A binder for this site has to cover a largely helical surface where greasy methionine, alanine and tryptophan side chains lie among acids and arginines. Burying the first group can strand the charges of the second away from water. The target is the ligand-binding domain of an archaeal AsnC/Lrp transcription regulator.

Target sequence: MEEMGTIRGYTIREGGVGLTALIRIKVSPGAEIGTFAGEVTGWEGVEILYEVSGEADLIALVHVDDTMALRALLDRMWMAAPTEIASTTTELVLEQY

The starting design is an 86-residue minibinder that meets the target with its first two helices.

Starting sequence: SEEERERERERERERARRAFEYFDRYIDYVADRLRRGNPDYRELKRELRELLEHAREIYERYGGLDPEVAAIGEAALNRAEEVLAQ

Predicted complex (target, then binder):
């Protein structure tokens, strides 16, 4: 790593470096998720929340500063909807084309 | 049946404990960022304030389950208030 670039996690910084992740959320059977979805889309770091078909019910595309911020965002989701969320699975985005 | 009711009460206790664990970790995160002098501290406090409202709802819903659950919840709510007061 170089000059400022000696560092720190992983990538170089252009307009800020951080993590991009997809958070796949499975919703409990019968749960109402509209209130949660409305709140989440207003949170810092959440670019968009998709309702999808398949294994997961929702997918959030998020941008956070580091792994601690990612964990905090997950904790916030669970705390905002503790009866509605059945599980989450998080995938870090390594590259976007 | 009484067996069914007992299982549901234990599930509720477990859910309450888990919710307050998530909240405690979130409070730790906010407190750490405030201690470091993060320039976004106003946004962090706003976010914690919003989540505290959810935590209060959970406390109202589950805090009557038993004294230990009530104590865990009360401690978490008090700690969030302390962090927000800084």
């Amino acid at each position: 790593m170089e000059e400022m670039g000696t560092i720190r996690g992983y990538t170089i910084r252009e307009g800020g470096v951080g993590l991009t992740a997809l958070i796949r959320i499975k919703v409990s059977p019968g749960a109402e998720i509209g209130t949660f979805a409305g709140e989440v889309t207003g949170w810092e770091g959440v670019e968009i929340l998709y309702e999808v078909s398949g294994e997961a019910d929702l997918i959030a595309l998020v941008h956070v500063d580091d792994t601690m911020a990612l964990r905090a965002l997950l904790d916030r989701m669970w705390m905002a909807a503790p009866t509605e969320i059945a599980s989450t699975t998080t995938e870090l985005v390594l590259e976007q084309y | 049946s009484e067996e069914e009711r007992e299982r549901e009460r234990e599930r509720e206790r477990e859910r309450a404990r888990r919710a307050f664990e998530y909240f405690d970790r979130y409070i730790d995160y906010v407190a750490d960022r405030l201690r470091r002098g993060n320039p976004d501290y106003r946004e962090l406090k706003r976010e914690l304030r919003e989540l505290l409202e959810h935590a209060r709802e959970i406390y109202e819903r589950y805090g009557g389950l038993d004294p230990e659950v009530a104590a865990i919840g009360e401690a978490a709510l008090n700690r969030a208030e302390e962090v927000l007061a800084q």

All structures and binding effects here are computed estimates, untested by experiment. Each variant is made from the best design so far, the incumbent, and judged against it.

Should we expect Y22A, in the binder's first helix, to boost binding? Yes, a boost is predicted. The tyrosine lies against target D75 and W78, whereas alanine touches only D75. Lost contact alone cannot explain a gain, but a small, helix-friendly residue may let the two surfaces settle together more comfortably. Y22A is carried forward.

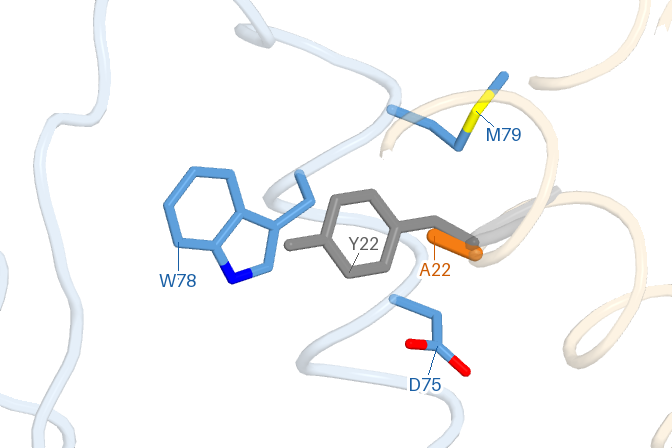
Y22A near target D75, W78 and M79, with the old side chain gray, the new one orange and target residues blue. Each close-up shows one of several predicted models, with close polar atoms joined by dashes; the discussion ignores those that don't recur across predictions.

Does E47A, in the second helix, push affinity up or down? Neither, the prediction suggests. The glutamate rests against target R76 and forms a salt bridge with it, while alanine hardly reaches it. Binder E50, which also pairs with R76 in the starting design, may cushion the loss. The incumbent stays.

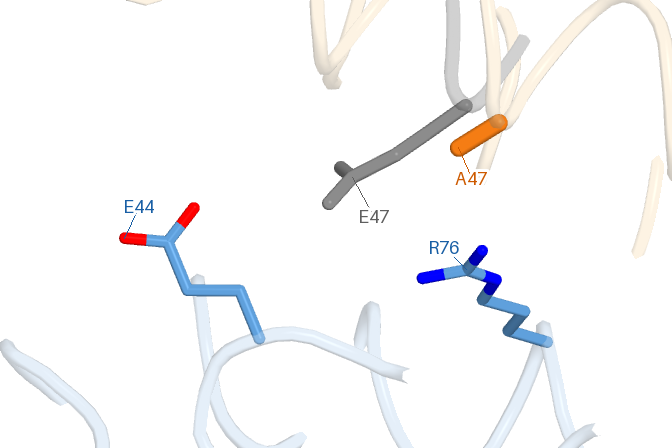
E47A beside target E44 and R76.

Is it fair to say that R25I outperforms the incumbent? No, it is predicted to underperform badly. This first-helix arginine forms a salt bridge with target D75, and with isoleucine there is no reliable bound arrangement to inspect. Removing the aspartate's charged partner is a plausible cause.

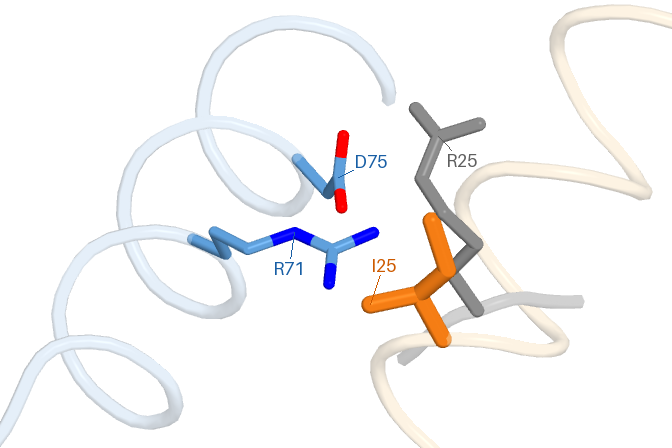
R25I with target R71 and D75.

If our budget covers only variants that improve binding, does E47Q qualify? It doesn't; predicted binding is about flat. Glutamine still leans on target R76 but gives up the salt bridge. Elsewhere, binder H54 gains contact with target M79, and binder R46 comes near the like-charged R76. The bridge seems dispensable in this incumbent, which keeps its place.

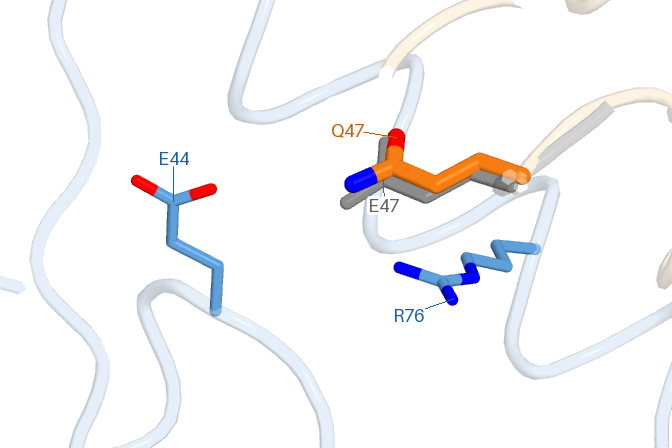
E47Q next to target E44 and R76.

Can you tell how binding shifts, if at all, with A22T? It shifts sharply downward in the prediction. Alanine sits against target D75, but the threonine variant finds no convincing way to dock. Size is an incomplete explanation, since the larger tyrosine was accommodated. Threonine branches right next to the backbone, which may suit this helical position poorly.

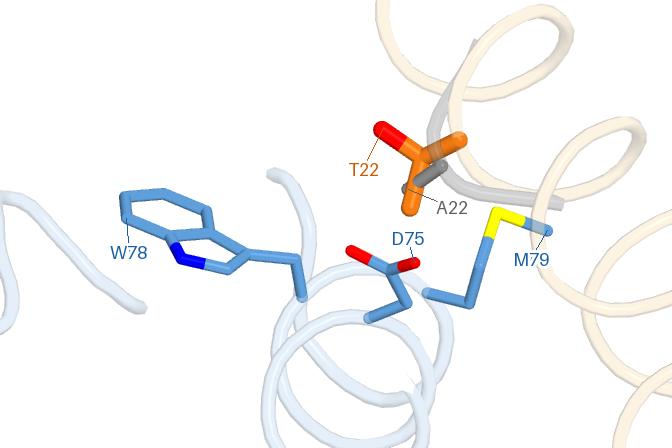
A22T alongside target D75, W78 and M79.

In what direction, if any, would R33Y move binding? Steeply downward, by the computed estimate. This first-helix arginine pairs with target D65 in the starting design, yet in the incumbent it only grazes target A69. The tyrosine variant yields no trustworthy complex. So faint a contact does not explain the damage, though positive charge near D65 might still matter.

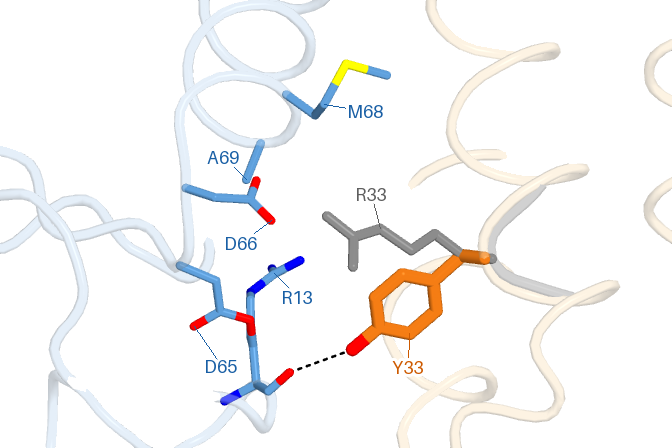
R33Y among target R13, D65, D66, M68 and A69.

Should we expect E43R to strengthen binding? Yes, a gain is predicted. The glutamate, in the binder's second helix, sits near E44 on a target loop, putting two negative charges together. Arginine instead lies against E44. No salt bridge appears, so the benefit probably comes from turning repulsion into a looser attraction. This variant becomes the incumbent.

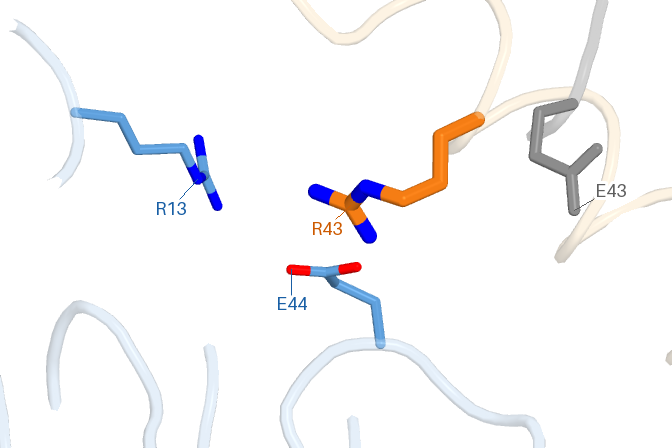
E43R with target R13 and E44.

What is your view: do R15Q and R25Y together push affinity up or down? Down, and by a lot, in the model. In the first helix, glutamine loses the hold that R15 has on target T83. Tyrosine spreads across target M68, R71, A72 and D75, and binder D32 gains contact with M68, but the salt bridge to D75 is gone. Either replacement could be responsible, and the broader contact does not rescue the pair.

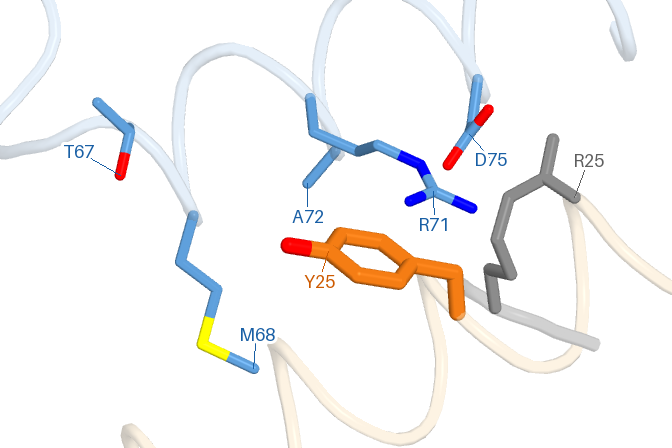
R25Y against target T67, M68, R71, A72 and D75.

Does the variant with R15I and N38D outperform the incumbent? Yes, it is predicted to do better. Where arginine touches only target T83, isoleucine covers both P82 and T83, a sensible match of a hydrocarbon side chain to a proline ring and a threonine. Position 38, in a binder loop, has no lasting target contact before or after. The new packing is a tempting explanation, but neither replacement is tested alone. Both are carried forward.

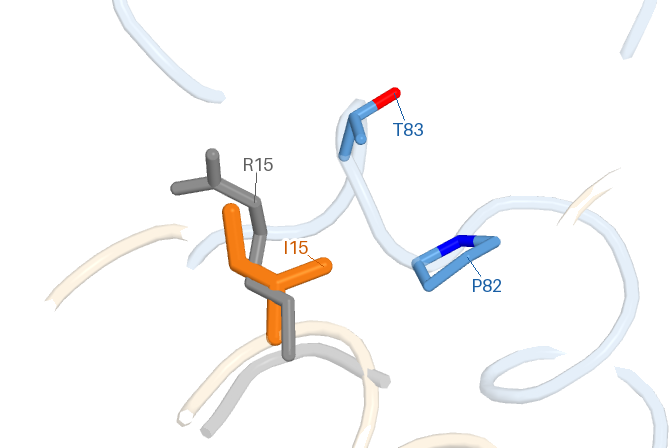
R15I beside target P82 and T83.

With funds only for improved binders, would R25W make the cut? It wouldn't; predicted binding goes down. Tryptophan lies across target M68, R71 and A72, and binder H54 gains packing against target E39 and M79. The replacement also removes a positive charge from beside target R71. Yet it abandons target D75, and that salt bridge appears to be worth more than these gains.

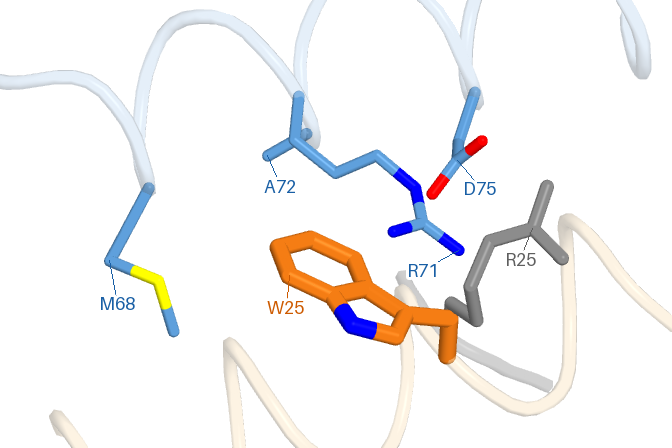
R25W near target M68, R71, A72 and D75.

How does binding shift, if at all, when the second helix takes both L51W and A55Y? The predicted shift is downward. Compared with leucine, tryptophan keeps target M79 and A80 but trades R76 for target W43. Tyrosine retains alanine's contact with M79 and adds a hydrogen bond to its backbone.

The neighbors rearrange too. Binder R43 forms a salt bridge with target E44, although binder D40 now approaches that same acid. Binder Y26 moves from target A72 to M79, and binder E47 lets go of R76. Two large rings may unsettle a close fit, but their separate effects are unknown.

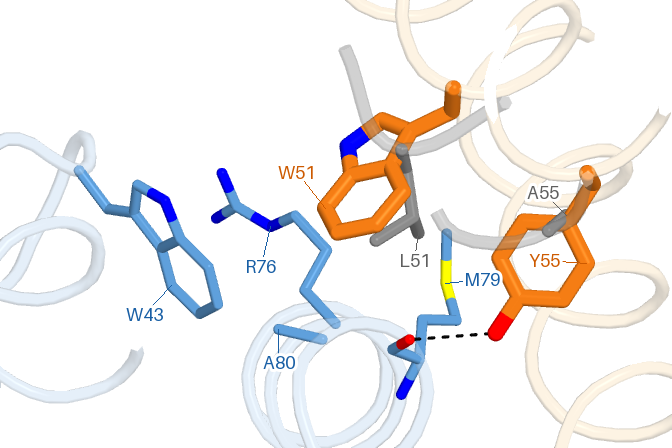
L51W and A55Y with target W43, R76, M79 and A80.

Which way, if any, would R25L combined with R61E move binding? Far downward, the model suggests. Leucine still touches target D75 but cannot pair with its charge. In the second helix, R61 only brushes target T83, and glutamate makes no consistent contact. Binder H54 also loses its hydrogen bond to target E39. Blame cannot be divided, but the result fits the other variants that remove R25.

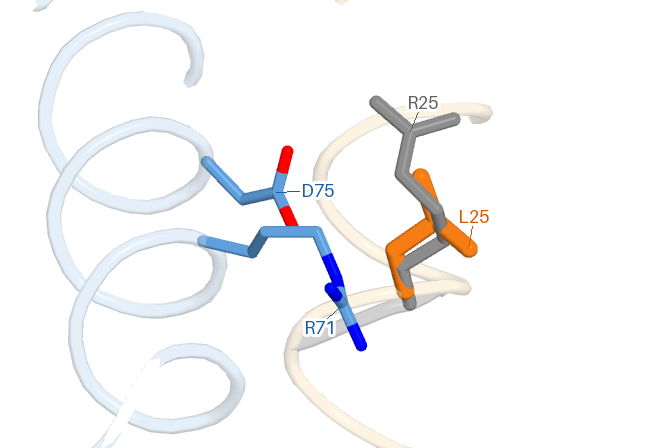
R25L beside target R71 and D75.

Should we expect a boost from F23Y together with Y29W? No, expect a steep decline. Both first-helix positions keep their partners: target M79 for position 23, and target M68, A69 and A72 for position 29. The contacts therefore leave the result unexplained. An added hydroxyl near methionine or a larger ring against the target helix could each be costly.

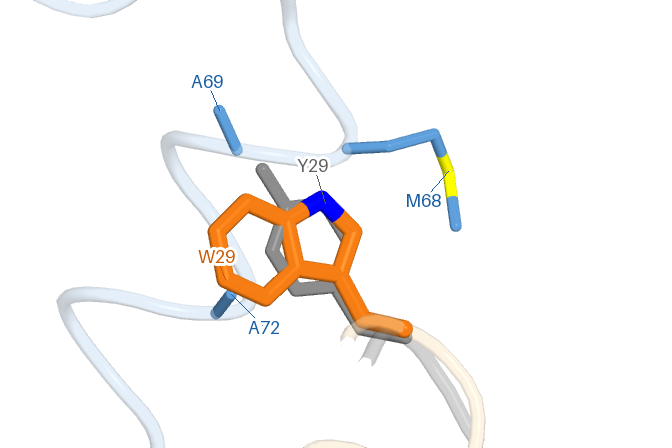
Y29W over target M68, A69 and A72.

Would you say R43H pushes affinity up or down? Down, according to the prediction. Histidine keeps arginine's contact with target E44 and even adds a hydrogen bond. However, histidine is mostly uncharged at neutral pH. Taken with the earlier glutamate, this suggests that positive charge matters more here than one hydrogen bond.

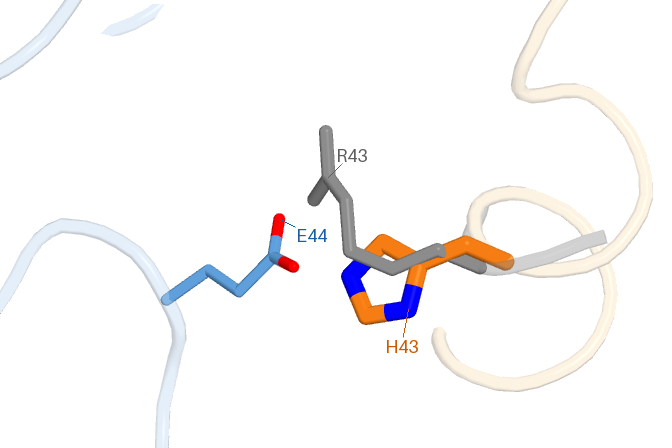
R43H next to target E44.

Is it accurate to say that H54W beats the incumbent? No, its predicted performance is far poorer. This second-helix histidine rests on target A80 and hydrogen bonds to both the A80 backbone and target E39. Tryptophan makes neither bond and merely skims target M79 and A80. The spot seems to need a compact ring with well-placed polar atoms.

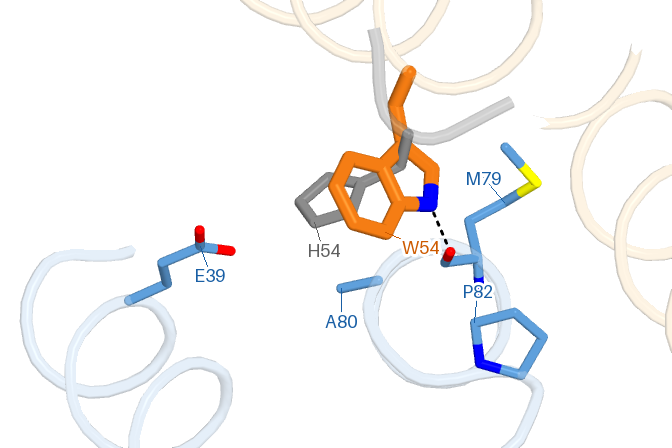
H54W among target E39, M79, A80 and P82.

On a budget reserved for improvements, does E47A qualify when made in the present incumbent? It doesn't; predicted binding falls. As before, alanine gives up the salt bridge and nearly all contact with target R76. That was about neutral earlier, but the binder has since acquired R43, I15 and D38. The contacts do not show why the cost differs, though a replacement tolerated in one background evidently needs rechecking in another.

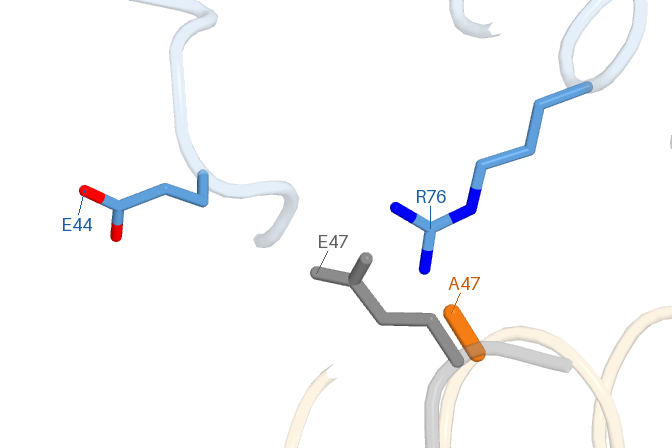
E47A with target E44 and R76.

The best design overall carries R15I, Y22A, N38D and E43R. It is predicted to bind far better than the starting design, with a confidently modeled interface.

Final sequence: SEEEREREREREREIARRAFEAFDRYIDYVADRLRRGDPDYRRLKRELRELLEHAREIYERYGGLDPEVAAIGEAALNRAEEVLAQ

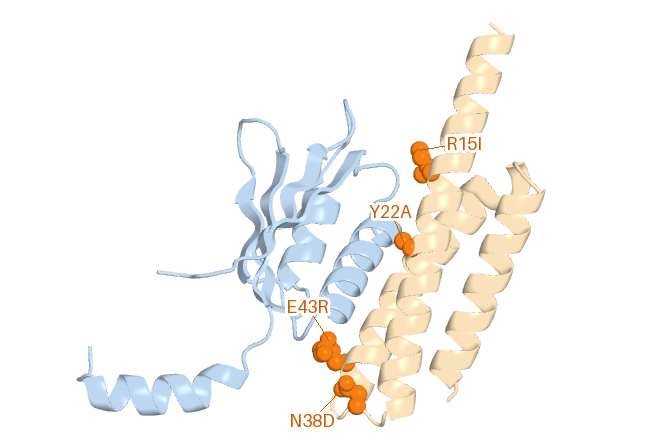
The whole final complex, with the target pale blue, the binder pale orange and side chains that differ from the start as orange spheres.

The predictions favor a snug, largely nonpolar core. Binder F23, L51, A55 and I58 gather around target M79, while Y26 and Y29 cover the target helix from M68 to R76. Alanine is preferred at binder position 22, and isoleucine at 15, accompanied by D38, fits against target P82 and T83.

Around that core, they favor matched polar partners: binder R25 for target D75, R43 for target E44, E47 and E50 for target R76, and H54 for target E39 and the A80 backbone. R33 is also worth keeping, despite its slight contact. They disfavor an acid facing E44, threonine at binder position 22, and larger rings in the core, at least in the pairs tried. Most consistently, they disfavor trading R25 for a hydrophobic side chain, even one that touches more of the target.